Mutating a minibinder against a Micromonosporaceae endonuclease domain-containing protein

Target, an endonuclease domain-containing protein from Micromonosporaceae: MLTTTVVRTLADLLLHVDRMSAVSALDSALFQGLVTPAELDSVEGLIRGRRNAVVSRTWLGLADGRAESPLETRGRLVCVDARVAPDSLQAEIRRADGTVVARADMLWSKSRLIGEADGAEFHDRPDALYRDRERQNELVALGYTVIRFTWQDTLDPERLPAIIRRFL

Starting binder: GMTPAERYAHLLREYRGLRRLHRILLRIYGEQTAFIPPENEPPRRLRAFIEAVERRLQRMSDELERSA

Folding the sequences together gives this model.
Amino acid sequence: MLTTTVVRTLADLLLHVDRMSAVSALDSALFQGLVTPAELDSVEGLIRGRRNAVVSRTWLGLADGRAESPLETRGRLVCVDARVAPDSLQAEIRRADGTVVARADMLWSKSRLIGEADGAEFHDRPDALYRDRERQNELVALGYTVIRFTWQDTLDPERLPAIIRRFL
Amino acid sequence: GMTPAERYAHLLREYRGLRRLHRILLRIYGEQTAFIPPENEPPRRLRAFIEAVERRLQRMSDELERSA
Repeated sequence: MLTTTVVRTLADLLLHVDRMSAVSALDSALFQGLVTPAELDSVEGLIRGRRNAVVSRTWLGLADGRAESPLETRGRLVCVDARVAPDSLQAEIRRADGTVVARADMLWSKSRLIGEADGAEFHDRPDALYRDRERQNELVALGYTVIRFTWQDTLDPERLPAIIRRFL
Repeated sequence: GMTPAERYAHLLREYRGLRRLHRILLRIYGEQTAFIPPENEPPRRLRAFIEAVERRLQRMSDELERSA
């Protein structure tokens, strides 16, 4: 596989930025199709033997292109680190007839718990707020508990996990 | 190998990929900025690199026009 300039830039990022920023960049690049999972092997090859490479290599293993935003990545990682990882990302929630009601950012299926990244983007669109409430009502009717978390909730690595544990 | 036109098209694709990556970094570091006064070094460094690529694309475009 040819090594692209994007792949080289990601390798440099992994060696120079913090873990959360690095995994967020990898997740977003995978989600957008900017890089493929196979191209992450090229990133690994480019960091090999360089300072910080051992730690940075572990971060490649954390990447998951189902995270559609940096906040989703942050929410996932704090839960993983606290051993309360969701069992599914971007999970389709369905009615009994099979129709999809919603796609949950994070799901703890046994507990019927949904974790949703609450980005500022929804607050600028009144129609999105209305449809968000309809969706939330349907999820409650299906027996789900929905929690929402913000960037602030991910700054203390124990805050979101403590909330999650109350519903597990 | 590659013709001058093929080299230009290739660099243009790389440039577009770098712009997409830059937007990703702006989302990552812009959200962090809300809580800590930033040194936005990674997005700034990437922007500087993109600008160099833009200048190279312009030179290659000019050369292609002279060859037409």

All structures and effects described here were computed rather than measured, and real binding may differ.

The first mutant carried R20W+F35V, which made the predicted interaction much weaker than that of the starting binder, the current lead. In the lead, R20 on the binder's first helix donated a hydrogen bond to the backbone of target Q32 and lay against target L34, while binder F35 had no consistent contact. The mutant could not be placed reliably on the target. A rigid tryptophan may have been unable to reach the backbone as arginine did, although F35V could also have contributed.

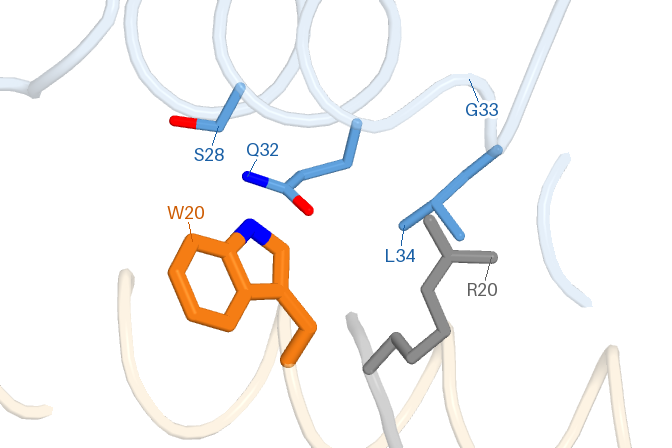
Binder R20W near target S28, Q32, G33 and L34, with the old side chain in gray, the new one in orange and target residues in blue. The close-ups each come from a single predicted structure, whose polar contacts are dashed; the description keeps to bonds found in a majority of the models.

Following L21Y+Q32T, the complex was predicted to show severely impaired binding, and its arrangement became uncertain. Binder L21 had rested against target T9 and L34, where tyrosine would add bulk and a polar hydroxyl. Binder Q32 had touched target W151 and formed a hydrogen bond with target S21, a reach that the shorter threonine might not match.

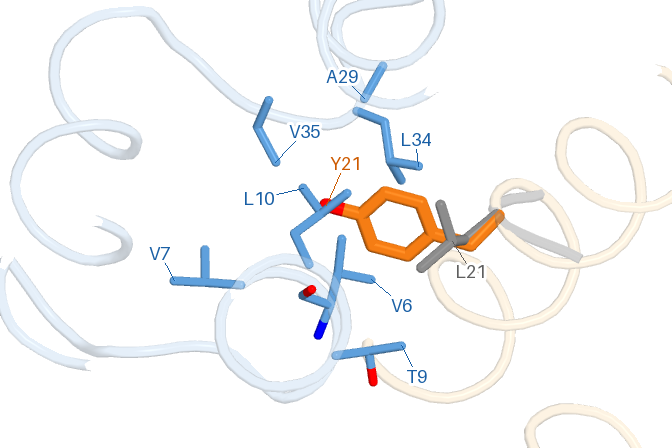
Binder L21Y, overlaid on the earlier pose, among target V6, T9, L10, A29 and L34.

Compared with the current lead, L18K+R27K gave much weaker predicted binding, with no dependable placement. Binder L18 had covered target T5 and V6, and lysine would bring a charge to that uncharged patch. R27K kept its charge but removed the flat guanidinium group from a side chain that had lain along target S69 and P70.

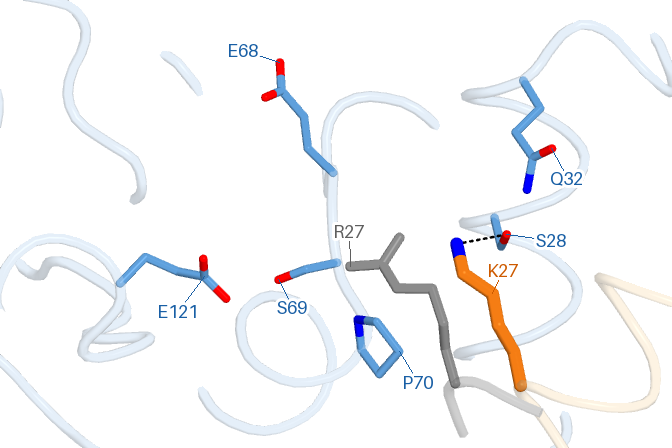
Binder R27K beside target E68, S69 and P70.

I24L+Y29F was expected to impair binding greatly, leaving no well-defined complex. Binder I24 had fitted against S28, A29 and Q32 of a target helix, and binder Y29 had touched target S21. Moving a methyl branch and removing a hydroxyl are both conservative changes, so the size of the loss suggested that at least one site was sensitive to fine detail.

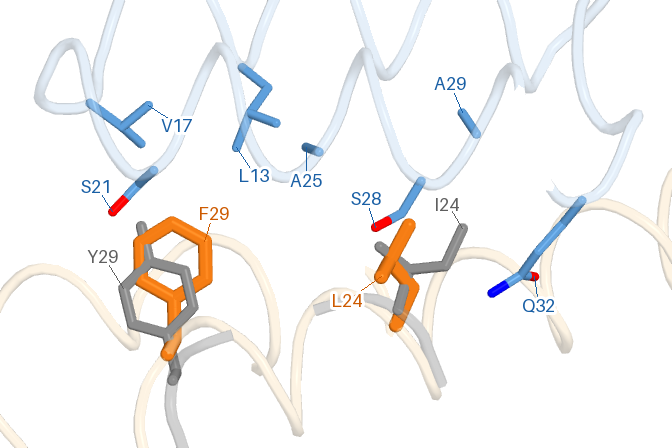
Binder I24L and Y29F with target S21, A25, S28, A29 and Q32.

Carrying E31D+L46R, the binder formed a stronger predicted interaction than the current lead did. On the binder's second helix, L46 had only grazed target T9, whereas R46 lay against target V17 and formed a salt bridge with target D18. The shorter D31 lost the contact that E31 had made with target W151. Binder L18 and L21 also shifted, toward target T9 and L10 respectively. The new charge pair plausibly helped, though its effect was not isolated. This mutant became the lead.

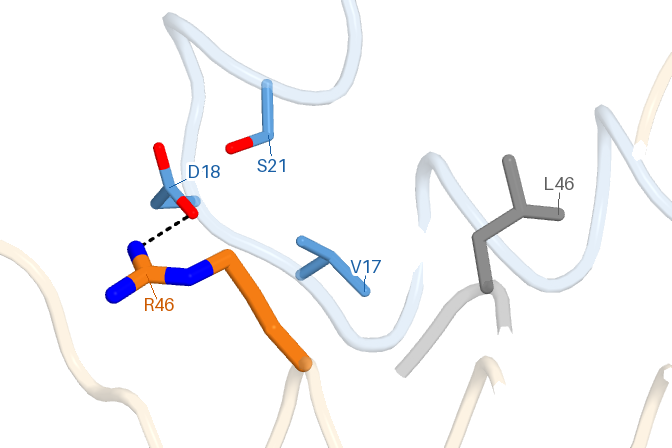
Binder L46R near target V17, D18 and S21, with the old binder overlaid on the new pose.

Relative to this new lead, D31E+P42D made the modelled interaction stronger again. The restored glutamate reached target W151, while position 42 had no consistent contact as either proline or aspartate. Elsewhere, binder F35 gained contacts with target Q152 and L155, and binder E41 with target M20, although R46 left target V17. Fuller coverage of the W151 helix may explain the gain, as might an indirect effect of replacing proline. The mutant took over as lead, with E31, D42 and R46.

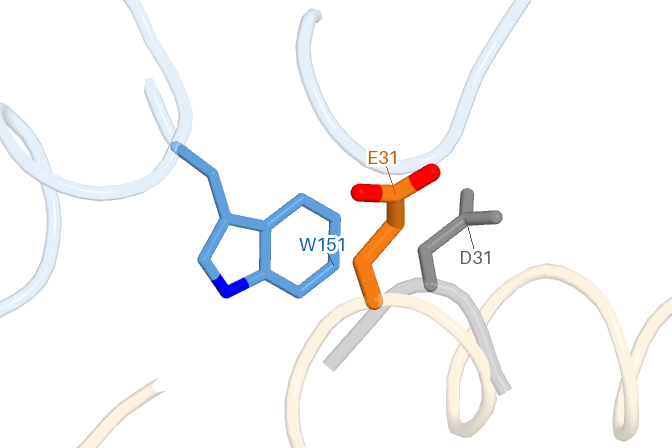
Binder D31E next to target W151.

After L21Q+I24F, computed binding was greatly impaired. Binder L21 had touched target T9 and L10, but the polar glutamine retained only T9. Binder F24 kept target A25, S28 and A29 while exchanging target Q32 for L34, and binder R20 lost its hydrogen bond to the target backbone. Reduced hydrophobic contact at position 21 and crowding at position 24 were both plausible causes.

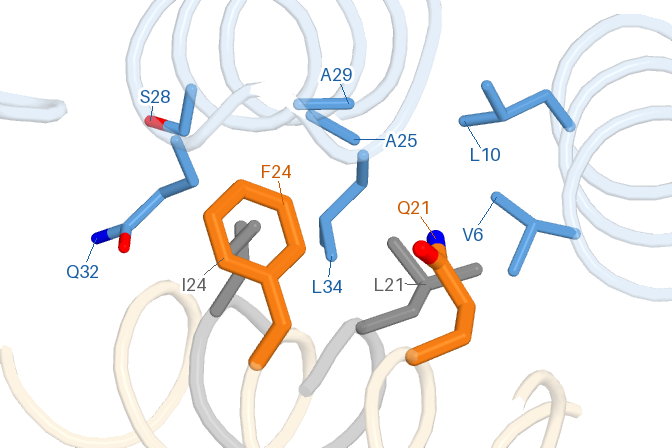
Binder L21Q and I24F facing target L10, A25, S28, A29, Q32 and L34.

Set against the current lead, L25E+R56K was predicted to bind far more weakly and could not be positioned with confidence. Binder L25 had only brushed target L13 and A25, and binder R56 had only brushed target T5. Such light contacts did not explain the loss, though placing a carboxylate beside nonpolar residues could have been costly, since it would have to shed water without gaining a partner.

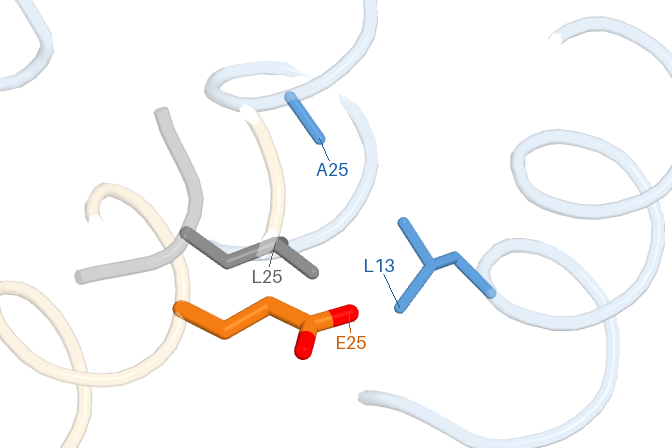
Binder L25E near target L13 and A25.

I24F+F49L probably impaired binding severely, as no credible complex was predicted. Binder F49 had spanned target T9, D12, L13 and V17, a surface that leucine might cover less fully. Binder I24 had nestled against target A25, S28, A29 and Q32. Every mutant that replaced this isoleucine had now fared badly, hinting at a need for its particular shape.

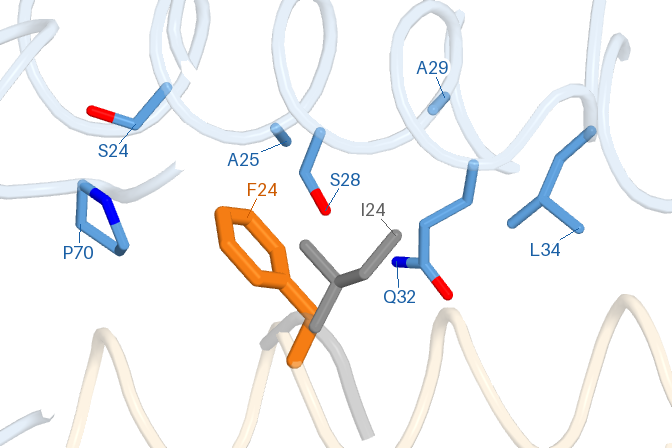
Binder I24F against target A25, S28, A29, Q32 and L34.

With G17V+L18Y, the binder's predicted interaction was much weaker than the lead's, and its placement was unresolved. Binder G17 had sat just within reach of target V6 and L34, and binder L18 had lain on target T5 and T9. Both mutations added bulk. Glycine lets a helix approach its partner closely, so valine may have obstructed that approach, but the pair could not settle this.

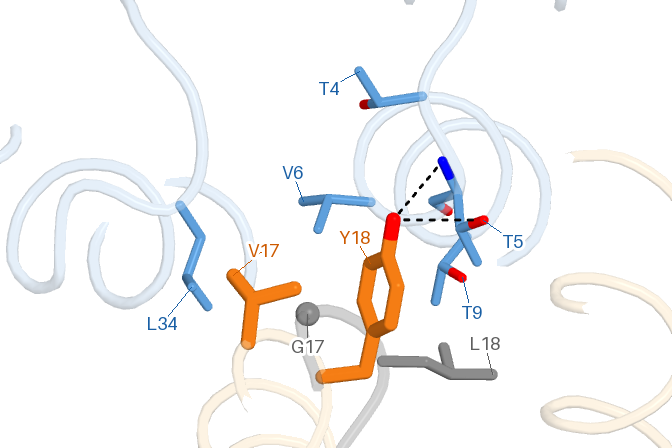
Binder G17V and L18Y beside target T5, V6, T9 and L34.

Relative to the current lead, E41D+R56H weakened the predicted interaction. Binder E41 had touched target D18 and M20 and formed a salt bridge with target R74. The shorter aspartate lost these contacts yet stayed near the like charge of D18, apparently keeping the repulsion without the compensation. Binder R46 also lost a hydrogen bond to target S21. Position 56 skimmed target T5 as either residue, making E41D the likelier cause.

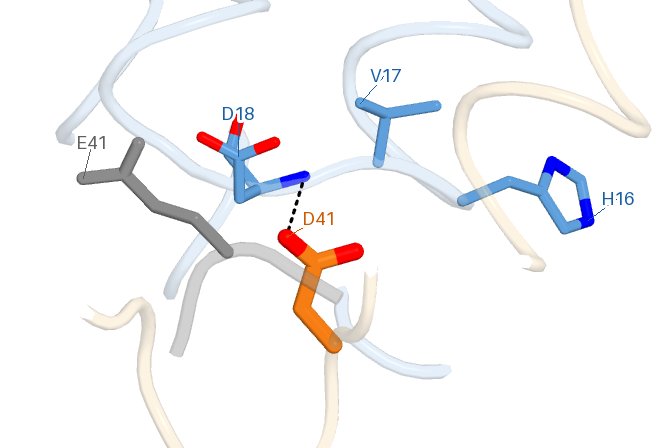
Binder E41D near target H16, V17 and D18, with the old binder overlaid on the new pose.

Following E14L+R27K, the modelled complex showed a large loss of binding and no settled geometry. Binder E14 had touched target T4 and accepted hydrogen bonds from the backbone and side chain of target T5. A carboxylate suits this position at the start of a target helix, and leucine could make neither bond. However, R27K, beside target S69 and P70, had already appeared in a much weaker mutant and might have been responsible.

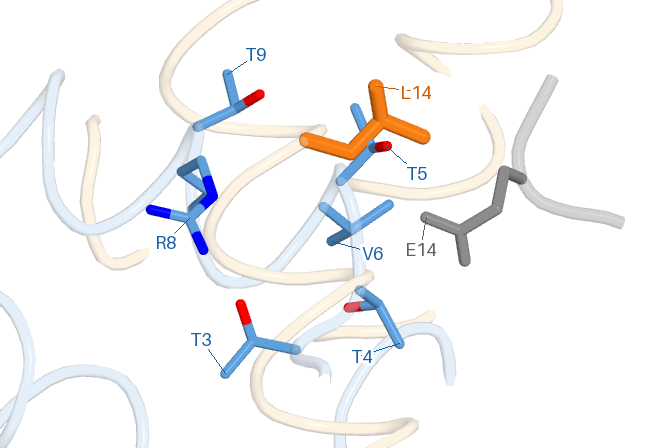
Binder E14L, overlaid on the earlier pose, near target T3, T4, T5 and V6.

Next to the current lead, L21E+Y29R+E41D was far weaker in predicted binding, with no trustworthy pose. It put a charge where binder L21 had met target T9 and L10, another where binder Y29 had been, and again shortened the side chain that had paired with target R74. Burying a glutamate was a likely penalty, but any of the mutations could have contributed.

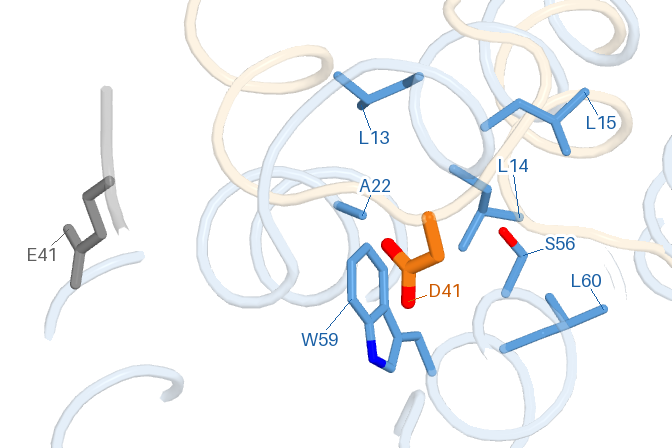
Binder E41D, overlaid on the earlier pose, with target L13, L14, L15, A22 and W59.

L21A+F35M+N40Q was likewise expected to impair binding greatly, and the binder's position was uncertain. Alanine would leave a gap where binder L21 had met target T9 and L10. Methionine removed the ring with which binder F35 had contacted target W151, Q152 and L155, while N40, in a binder loop, had scarcely reached target D18. Larger, smaller, polar and charged replacements of L21 had all accompanied large losses, suggesting a close hydrophobic fit.

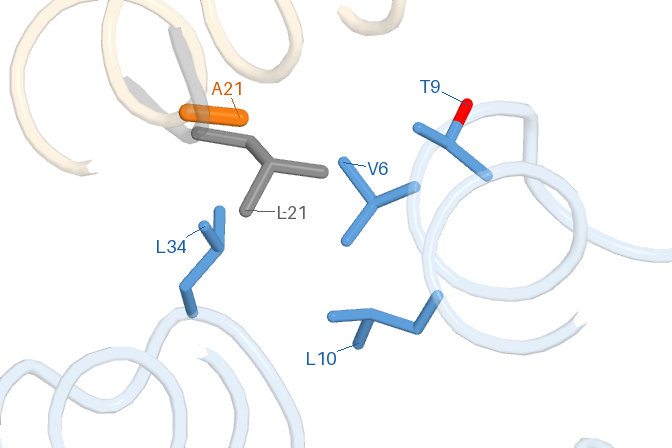
Binder L21A, overlaid on the earlier pose, among target V6, T9, L10 and L34.

Carrying E31A+R45A+F49I, the binder made a much weaker predicted interaction than the lead. Binder A31 no longer reached target W151, and I49 kept target D12 and L13 but lost T9 and V17. A45 lay against target H16, which the arginine had only grazed. Binder I24 also drew away from target A25 and A29. Trimming several side chains together may have loosened the whole interface.

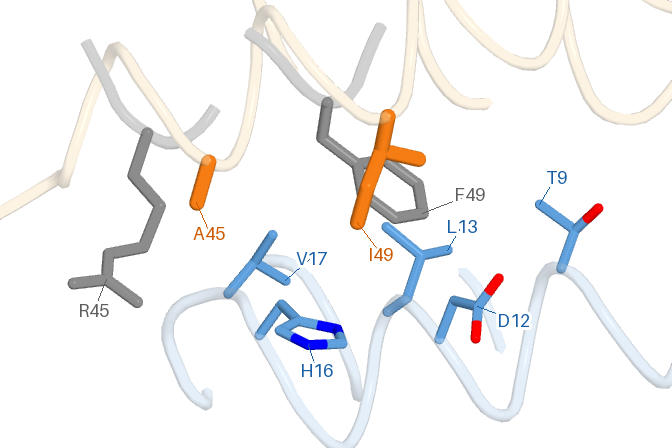
Binder R45A and F49I with target T9, D12, L13, H16 and V17.

Relative to the current lead, Q32M+F35H+R46L made the predicted interaction stronger. Binder Q32 had by then only a marginal contact with target W151, whereas methionine, flexible and nonpolar, settled against the indole. H35 kept a ring beside W151 and added a hydrogen bond to target Q152, while binder I36 picked up target L155. Restoring L46 gave up the salt bridge with target D18 and the hydrogen bond to target S21, but also removed a positive charge near target R74. The improved fit around W151 and the relief of repulsion may both have helped. This mutant became the lead.

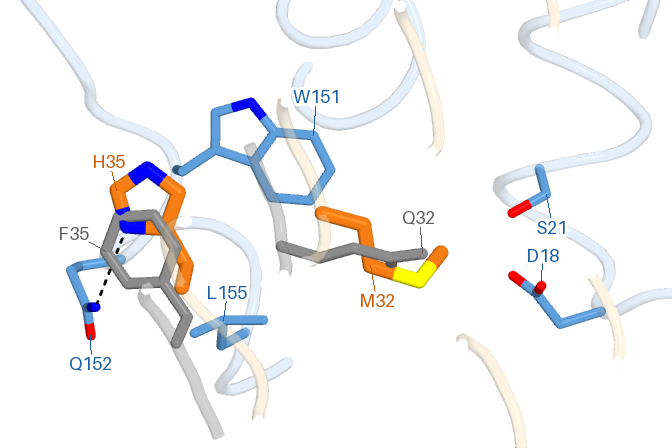
Binder Q32M and F35H near target W151, Q152 and L155.

Following E31D+F49N, the complex showed essentially unchanged predicted binding. Binder D31 still touched target W151 but lost P70, and N49 kept target L13 and V17 while losing T9 and D12. The reduced contacts did not explain the even result. An aromatic residue at position 49 was evidently dispensable in this background, which cautioned against blaming that position alone for earlier losses. The lead was retained.

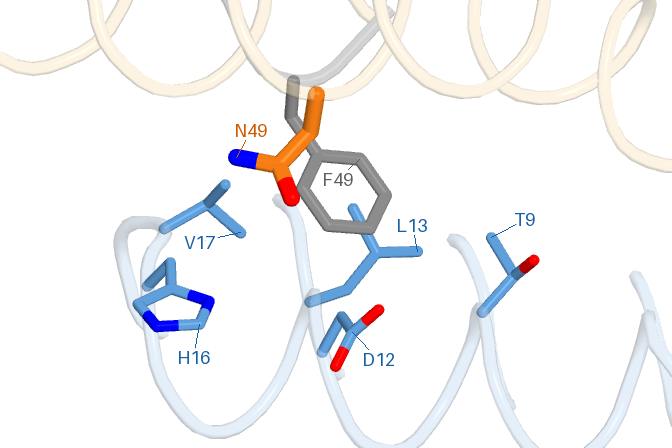
Binder F49N facing target T9, D12, L13, H16 and V17.

Against the current lead, L18Y+V53M was about equivalent in predicted binding. Binder Y18 touched target T5 and T9 just as leucine had, and M53 made fuller contact with target T9 than valine had. Because tyrosine was tolerated here, G17V became the likelier cause of the loss with G17V+L18Y, although the backgrounds differed. Neither mutation was carried forward.

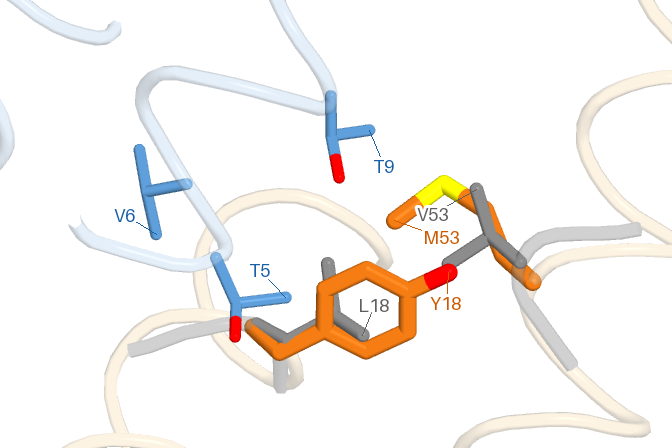
Binder L18Y and V53M beside target T5, V6 and T9.

The best design overall came from the Q32M+F35H+R46L mutant and was predicted to bind far better than the starting binder, with a confidently modelled interface. Since positions 31 and 46 had reverted, its net changes were Q32M+F35H+P42D.

Final binder: GMTPAERYAHLLREYRGLRRLHRILLRIYGEMTAHIPPENEDPRRLRAFIEAVERRLQRMSDELERSA

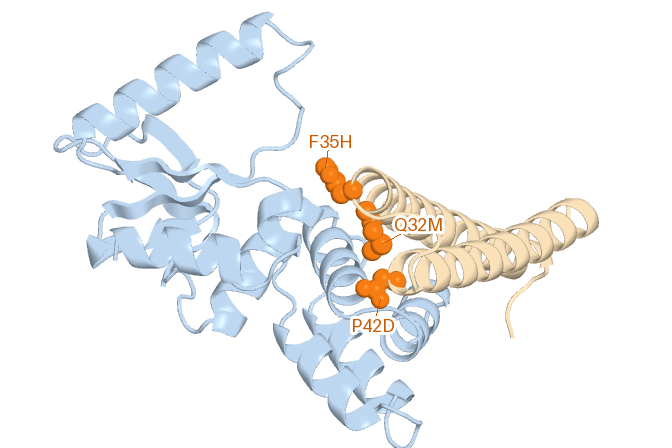
The whole final complex, with the target in pale blue, the binder in pale orange and the side chains that differ from the start as orange spheres.

The predictions favored a binder with a closely fitted nonpolar strip on its first helix: L21 against target T9 and L10, I24 against target A25, S28 and A29, L25 against target L13, and I28 against target A25 and P70. Polar residues bordered the strip, with binder E14 bonding to target T5, R20 bonding to the backbone of target Q32, and R27 lying along target S69 and P70. Around target W151, the preferred combination was an acidic residue at binder position 31, methionine at 32, and histidine at 35 to bond with target Q152. Binder F49 covered target L13 and V17 but could give way to asparagine, and position 18 accepted leucine or tyrosine.

The predictions argued against charges in the nonpolar strip, reshaping binder L21 or I24, enlarging G17, shortening E41 and exchanging R27 for lysine. A salt bridge to target D18 was optional. Because every mutant combined several mutations, these preferences remain inferences about individual positions.